Interviewer: What chemical problem does this site pose?

Designer: It mixes exposed hydrophobic side chains with charged, mostly acidic ones. A binder has to cover the greasy surface without stranding charges away from water.

Interviewer: The target is a pyridoxamine 5'-phosphate oxidase putative domain-containing protein from Devosiaceae: MNDTPHAASGLARLARLANERQLPAVTSATDSSPPSLAVDGTPFIQMHDAATALLHCPVDQKVLLMEISPEIYFETDDMIGENAMLIRLDRIDDEELSLRLHDAWTYRAPSHLQP

The first lead is a 75-residue minibinder: MTREEFIKRIIREKLAEWKEEFYRNPNVESFKEWLRLAYILRRALPPEFYDFYDRVYPVVYGEVEAALREALRRS

Predicted structure:
Amino acid sequence: MNDTPHAASGLARLARLANERQLPAVTSATDSSPPSLAVDGTPFIQMHDAATALLHCPVDQKVLLMEISPEIYFETDDMIGENAMLIRLDRIDDEELSLRLHDAWTYRAPSHLQP
Amino acid sequence: MTREEFIKRIIREKLAEWKEEFYRNPNVESFKEWLRLAYILRRALPPEFYDFYDRVYPVVYGEVEAALREALRRS
């Protein structure tokens, strides 16, 4: 059992949504630091804190998402220009979060899994 | 302005801005870049804006495609 119930439920929510999306080759790494989901061993989303996830995404996507929905998507100064952003999990509904998981999976998946 | 007005404005302005960037050097590579950005924009929208996007996109696509064809004829 982790030492914060919200972090465990955050990763469980992500894993459930990835499974419902039928994303291939996804594994959970609950014993890693940080807890994450990986496609074929490559992390595509990880817990940043109890209510925040770090999503791997291209900078062009990050900038648009932050412009359109700044209440959900943000970055810290050390992430500027990086291909990753932060998501406020308590502000995003499951439908939108499922889209972000699918996008991140596609961004990080090896070419043989790509359609 | 309302959130609805703001997001509709973003859709129109981004597609047009990227079209103008394409016009600066029209070729197959910049056309693919316009397509990529347009796709990323749609993916970033709240779903209630998909219908609006889908009405705007074909108009701008037609302009970009026509400009590509003209540029290829000249080269």
């Amino acid at each position: 059992m982790n030492d914060t119930p919200h972090a465990a439920s955050g990763l469980a929510r992500l894993a459930r949504l990835a499974n419902e999306r039928q994303l291939p080759a996804v594994t959970s790494a609950t014993d890693s630091s940080p807890p994450s989901l990986a496609v074929d061993g490559t992390p595509f989303i990880q817990m940043h804190d109890a209510a925040t996830a770090l999503l791997h995404c291209p900078v062009d996507q990050k900038v648009l998402l932050m412009e359109i929905s700044p209440e959900i998507y943000f970055e810290t100064d050390d992430m500027i220009g990086e291909n990753a952003m932060l998501i406020r999990l308590d502000r995003i509904d499951d439908e939108e979060l499922s889209l972000r998981l699918h996008d991140a999976w596609t961004y990080r998946a090896p070419s043989h899994l790509q359609p | 302005m309302t959130r609805e007005e703001f997001i509709k404005r973003i859709i129109r302005e981004k597609l047009a801005e990227w079209k103008e960037e394409f016009y600066r050097n029209p070729n197959v590579e910049s056309f693919k870049e316009w397509l990529r950005l347009a796709y990323i924009l749609r993916r970033a929208l709240p779903p209630e804006f998909y219908d609006f996007y889908d009405r705007v996109y074909p108009v701008v696509y037609g302009e970009v495609e026509a400009a590509l064809r003209e540029a290829l004829r000249r080269s």

Designer: Every structure and binding effect here is a computational prediction, not a measurement. All replacements are in the binder.

Interviewer: What comes of phenylalanine 6 to arginine, isoleucine 10 to phenylalanine, leucine 41 to phenylalanine and alanine 44 to valine?

Designer: Predicted affinity decreases sharply, and no reliable bound arrangement emerges. In the lead, Ile10 on the first helix rests against target Glu67 and Ile68, and Ala44 on the second meets target Leu65. Larger side chains may crowd these contacts, though no replacement is isolated.

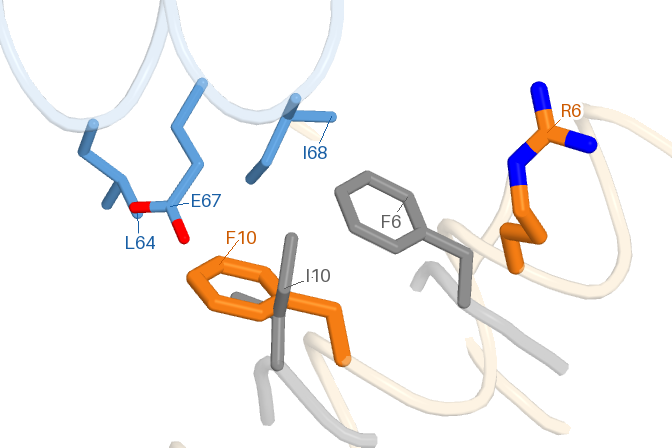
Isoleucine 10 to phenylalanine and phenylalanine 6 to arginine, old side chains gray and new orange, with target Leu64, Glu67 and Ile68 in blue. Throughout, dashed lines are the polar contacts of just the one model drawn; some don't hold up in repeat predictions, and the text doesn't count them.

Interviewer: And phenylalanine 6 to arginine, isoleucine 10 to threonine, leucine 41 to glutamine and arginine 43 to leucine?

Designer: They are predicted to weaken binding greatly, leaving the binder's placement uncertain. Its Arg43 normally forms a salt bridge with target Asp103 and a backbone hydrogen bond with target Arg100. Leucine cannot pair charges, which may contribute.

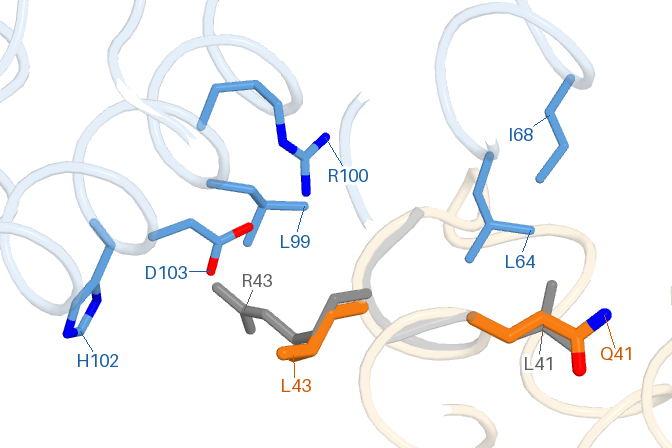
Arginine 43 to leucine and leucine 41 to glutamine, overlaid on the lead's pose, with target Leu64, Arg100 and Asp103.

Interviewer: Isoleucine 10 to tryptophan, isoleucine 40 to glutamate, leucine 45 to phenylalanine and proline 47 to valine?

Designer: That variant is predicted to be strongly deleterious and has no dependable pose. Binder Ile40 lies against target Asp60, Gln61 and Leu64, so one possible cause is repulsion between the new glutamate and that aspartate.

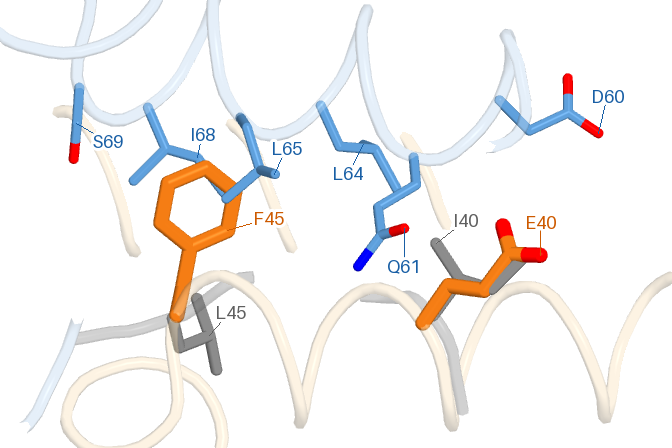
Isoleucine 40 to glutamate and leucine 45 to phenylalanine, overlaid near target Asp60, Gln61 and Ile68.

Interviewer: What about isoleucine 10 to arginine alone?

Designer: Predicted affinity decreases steeply, with no convincing complex. Although target Glu67 offers a charge partner, the hydrophobic contact with target Ile68 probably matters more here.

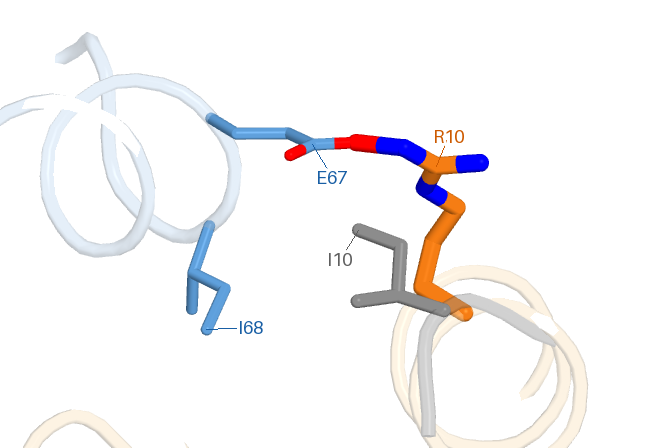
Isoleucine 10 to arginine beside target Glu67 and Ile68.

Interviewer: Lysine 14 to phenylalanine, isoleucine 40 to arginine, alanine 44 to methionine and leucine 45 to valine?

Designer: Together they are predicted to weaken binding severely, and the new contacts cannot be trusted. Phenylalanine cannot keep Lys14's salt bridge to target Glu67, and the longer side chains at 40 and 44 may not fit.

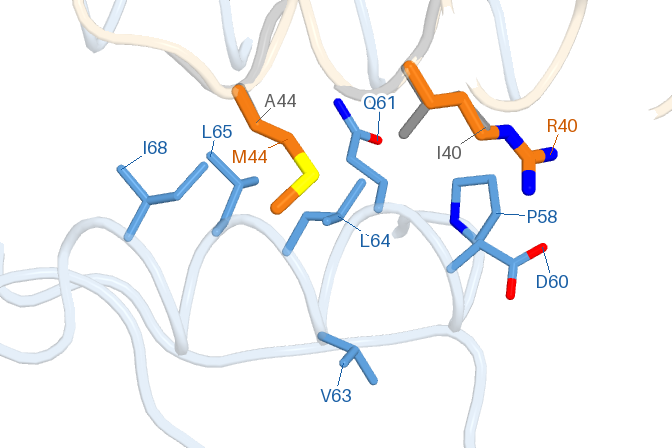
Isoleucine 40 to arginine and alanine 44 to methionine, overlaid near target Asp60, Leu64 and Leu65.

Interviewer: How do isoleucine 40 to threonine and leucine 45 to glutamate fare?

Designer: There is a large decrease in predicted affinity, and no settled pose. Leu45, in a binder loop, only grazes target Ile68, but both replacements bring polar groups toward hydrophobic surface, where shedding water could be costly.

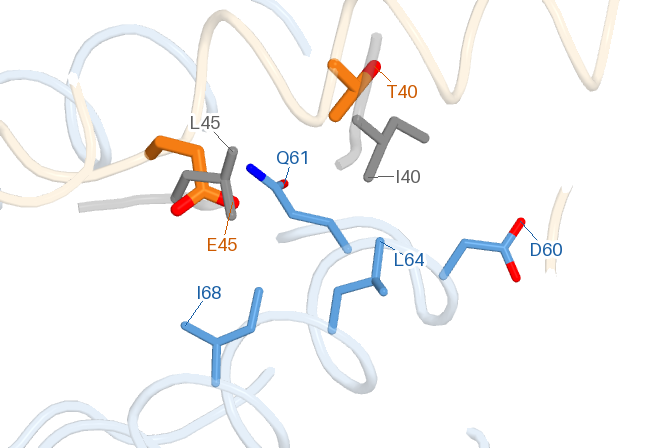
Isoleucine 40 to threonine and leucine 45 to glutamate, overlaid near target Leu64 and Ile68.

Interviewer: And phenylalanine 6 to tyrosine?

Designer: Predicted affinity increases, and this variant becomes the current lead. Phenylalanine hardly reaches target Glu67, whereas tyrosine hydrogen-bonds to its backbone. The added hydroxyl plausibly turns a glancing contact into an anchor for the first helix.

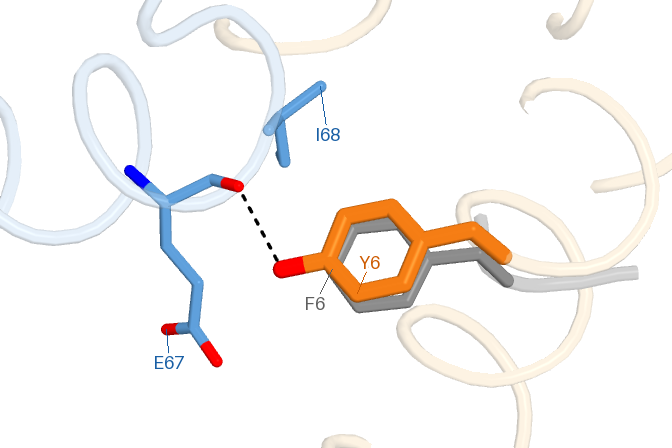
Phenylalanine 6 to tyrosine beside target Glu67 and Ile68.

Interviewer: Tyrosine 6 to glutamate, arginine 9 to glutamine, phenylalanine 31 to tyrosine and tyrosine 50 to phenylalanine?

Designer: The combination is predicted to be highly deleterious, with docking unresolved. Glutamate cannot donate Tyr6's hydrogen bond and may repel target Glu67. The other positions have little or no target contact in the lead.

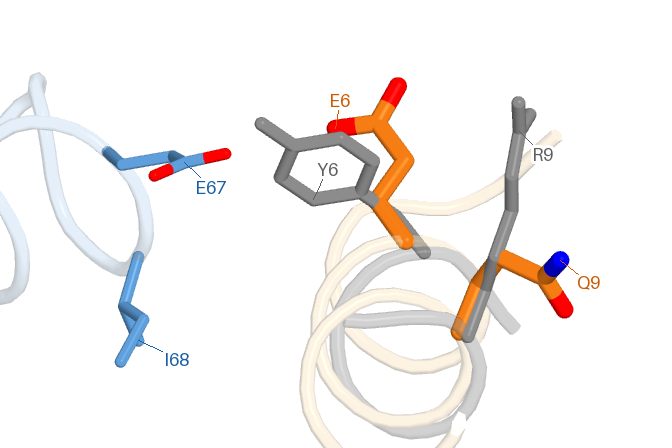
Tyrosine 6 to glutamate and arginine 9 to glutamine, overlaid near target Glu67 and Ile68.

Interviewer: Arginine 3 to methionine, isoleucine 10 to leucine, arginine 43 to glutamine and alanine 44 to methionine?

Designer: Predicted affinity decreases greatly, and no clear pose remains. The two arginines pair with target Glu71 and Asp103, respectively. Losing those charges could hurt, as could pushing methionine against target Leu64 and Leu65.

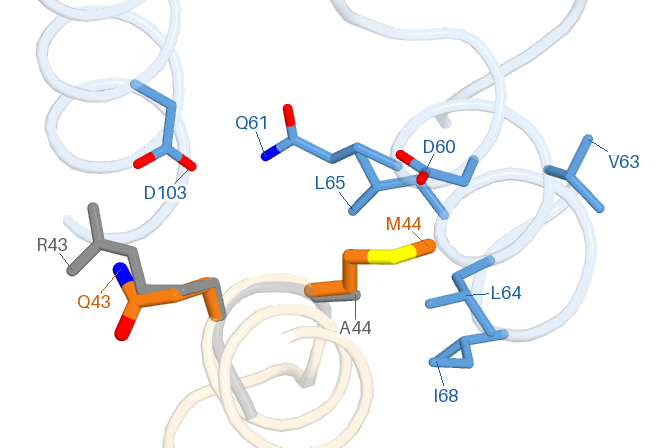
Arginine 43 to glutamine and alanine 44 to methionine, overlaid near target Leu64, Leu65 and Asp103.

Interviewer: What of tyrosine 50 to phenylalanine with glycine 62 to proline?

Designer: The pair is predicted to weaken binding drastically, leaving no credible complex. Contacts do not explain it: binder Tyr50 just brushes target Leu99, and Gly62 has no steady partner. Proline may disrupt the binder's third helix.

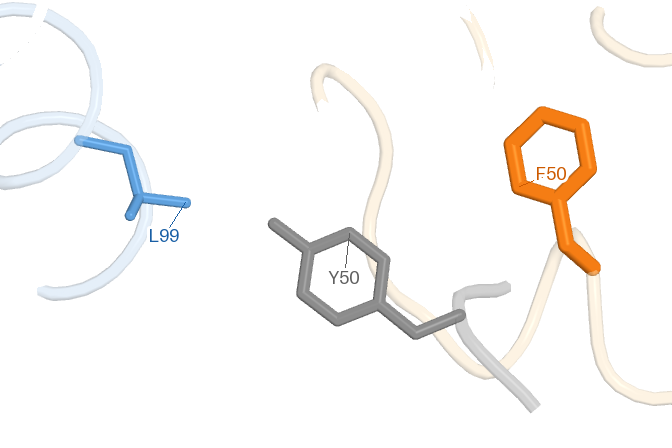
Tyrosine 50 to phenylalanine, overlaid near target Leu99.

Interviewer: Arginine 3 to alanine?

Designer: This is predicted to be strongly deleterious, and the binder's position becomes uncertain. Alanine cannot form Arg3's salt bridge with target Glu71. Since nothing else changes, that pairing looks important.

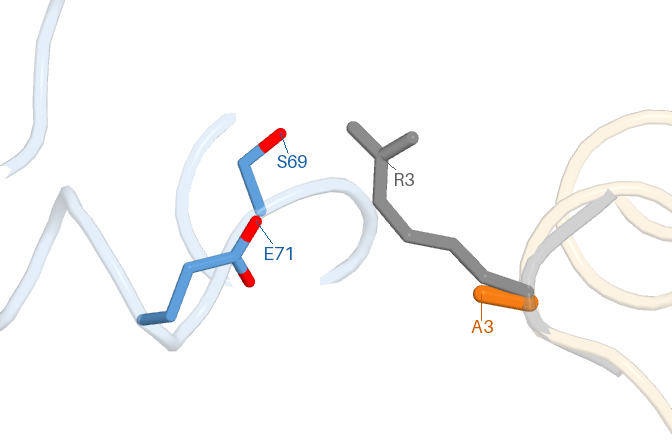
Arginine 3 to alanine, overlaid near target Ser69 and Glu71.

Interviewer: Tyrosine 6 to leucine with leucine 45 to tyrosine?

Designer: Predicted affinity decreases sharply, without a reliable pose. Leucine lacks the hydroxyl for bonding to target Glu67, and an aromatic ring in the loop may fit poorly beside target Ile68.

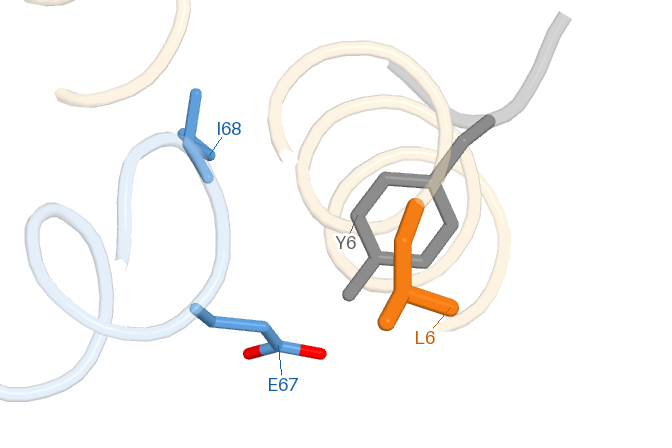
Tyrosine 6 to leucine, overlaid near target Glu67 and Ile68.

Interviewer: How about isoleucine 7 to methionine?

Designer: It is predicted to weaken binding greatly. Methionine still touches target Ile68, and binder Arg3 gains a hydrogen bond to target Ser69, but binder Ala44 loses target Leu64. Trading a branched side chain for a flexible one may shift the fit, though these contacts hardly explain so large an effect.

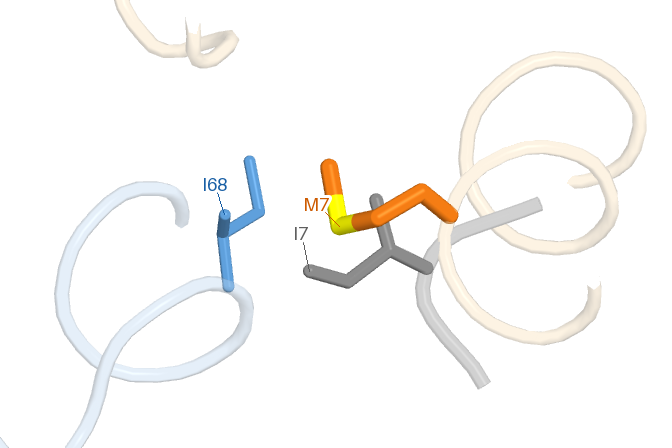
Isoleucine 7 to methionine beside target Ile68.

Interviewer: Lysine 14 to arginine and arginine 43 to tyrosine?

Designer: A large decrease in predicted affinity follows. Arg14 keeps the salt bridge to target Glu67 but loses lysine's contact with target Leu64. Tyr43 only skims target Arg100 and Asp103, giving up the hydrogen bond and salt bridge. Either replacement could be responsible.

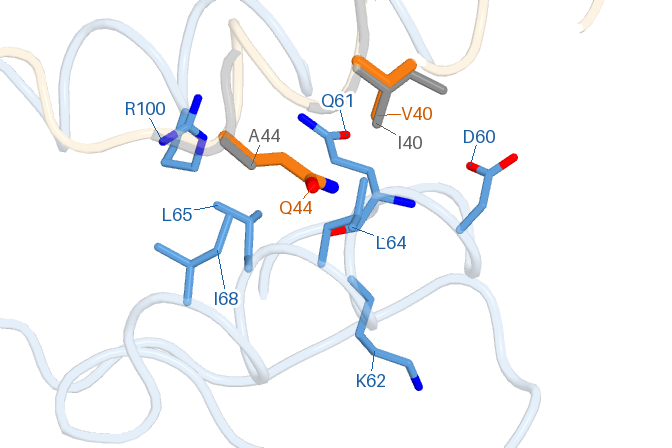
Arginine 43 to tyrosine beside target Arg100 and Asp103.

Interviewer: Arginine 3 to lysine, isoleucine 7 to valine, isoleucine 40 to valine and alanine 44 to glutamine?

Designer: These are predicted to be severely deleterious, with no trustworthy arrangement. The first three keep their chemical character but lose reach or bulk, while glutamine puts a larger, polar group by target Leu64 and Leu65. Their effects cannot be separated.

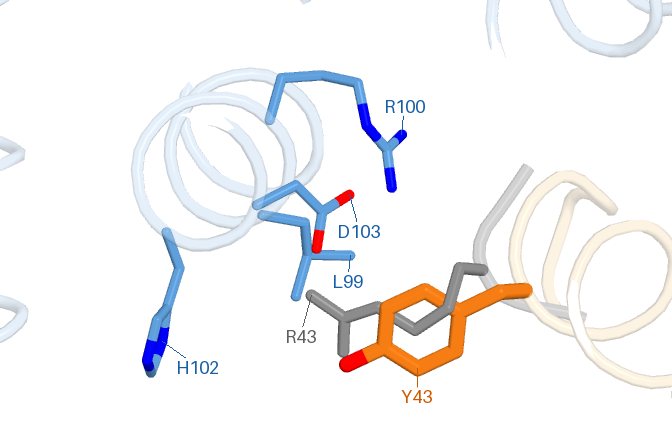
Isoleucine 40 to valine and alanine 44 to glutamine, overlaid near target Gln61, Leu64 and Leu65.

Interviewer: Arginine 9 to alanine with isoleucine 40 to alanine?

Designer: The pair is predicted to strengthen binding, and both enter the current lead. Position 9 has no steady target contact either way. Ala40 trades isoleucine's packing for a backbone hydrogen bond with target Gln61, perhaps by letting the helix approach more closely. Binder Pro47 gains target Glu96, while Lys14 loses target Leu64. Neither replacement earns the credit alone.

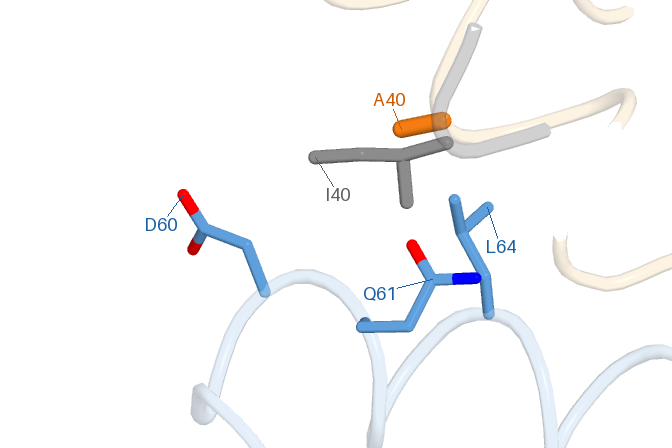
Isoleucine 40 to alanine beside target Asp60, Gln61 and Leu64.

Interviewer: Tyrosine 6 to arginine, tyrosine 50 to phenylalanine, phenylalanine 52 to tyrosine and glycine 62 to alanine?

Designer: This set is predicted to be beneficial and becomes the current lead. Arg6 hydrogen-bonds to the target backbone at Ile68 as well as Glu67, and Phe50 keeps tyrosine's contact with target Leu99. Binder Pro46 regains target Ile68, while Ile10 loses target Glu67. Positions 52 and 62 make no steady contact, though alanine may stabilize the helix. Arg6 and Phe50 also appear in earlier losing variants, so context seems to matter.

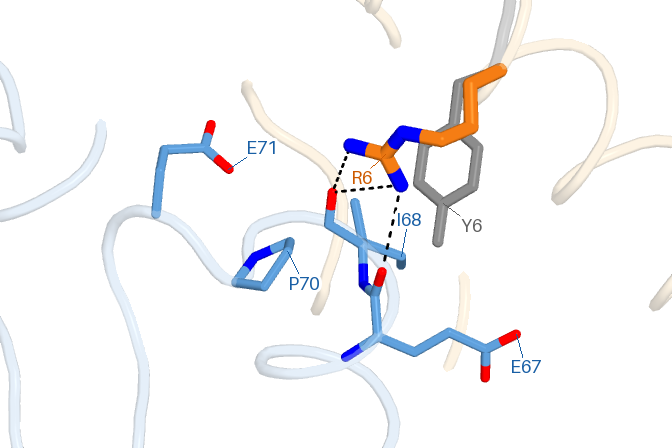
Tyrosine 6 to arginine beside target Glu67, Ile68 and Glu71.

Interviewer: Arginine 3 to valine, arginine 6 to proline, alanine 40 to glycine and leucine 45 to serine?

Designer: Predicted affinity decreases steeply, and the pose is unresolved. The arginines' polar contacts cannot be kept, serine is a poor substitute against target Ile68, and proline and glycine may destabilize their helices.

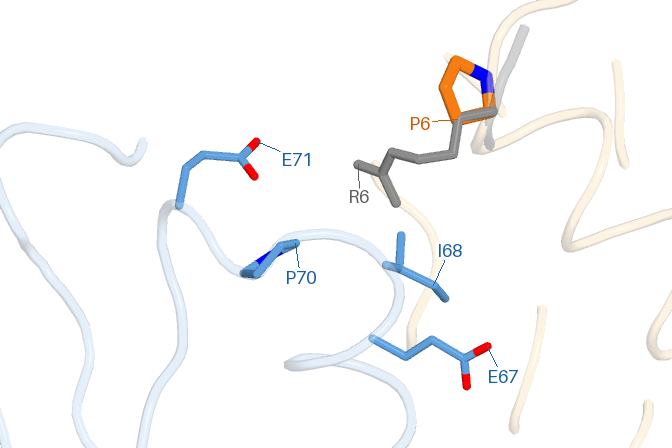
Arginine 6 to proline, overlaid near target Glu67, Ile68 and Glu71.

Interviewer: Which design is best overall?

Designer: The one carrying Arg6, Ala9, Ala40, Phe50, Tyr52 and Ala62, whose predicted affinity is far above the start's: MTREERIKAIIREKLAEWKEEFYRNPNVESFKEWLRLAYALRRALPPEFFDYYDRVYPVVYAEVEAALREALRRS

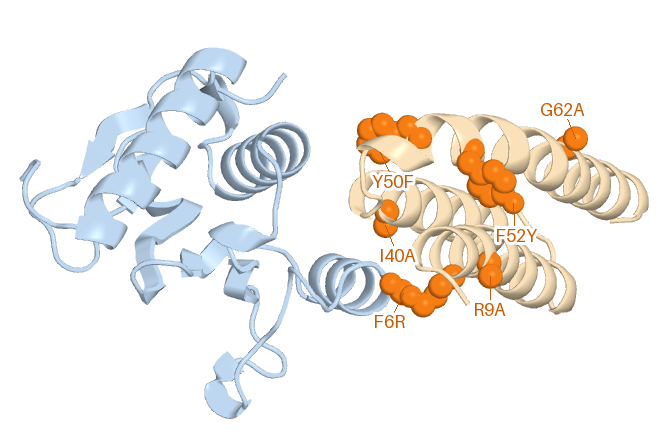
The final complex, target pale blue and binder pale orange, with side chains that differ from the start as orange spheres.

Interviewer: So what does this target want from a binder?

Designer: The predictions favor a close-fitting hydrophobic center. Binder Ile7, Ile10, Leu45 and Pro46 gather around target Ile68, small Ala40 and Ala44 sit against target Gln61, Leu64 and Leu65, and Pro47 and Phe50 cover target Leu99.

Around it they favor positive side chains, with binder Arg3, Lys14, Arg36 and Arg43 pairing with target Glu71, Glu67, Asp60 and Asp103, respectively, and a hydrogen-bond donor at position 6 reaching the target backbone.

They most clearly disfavor alanine at 3, methionine at 7 and arginine at 10. Combined replacements also suggest avoiding bulk at 44, charge at 40, loss of Arg43 and proline within the helices.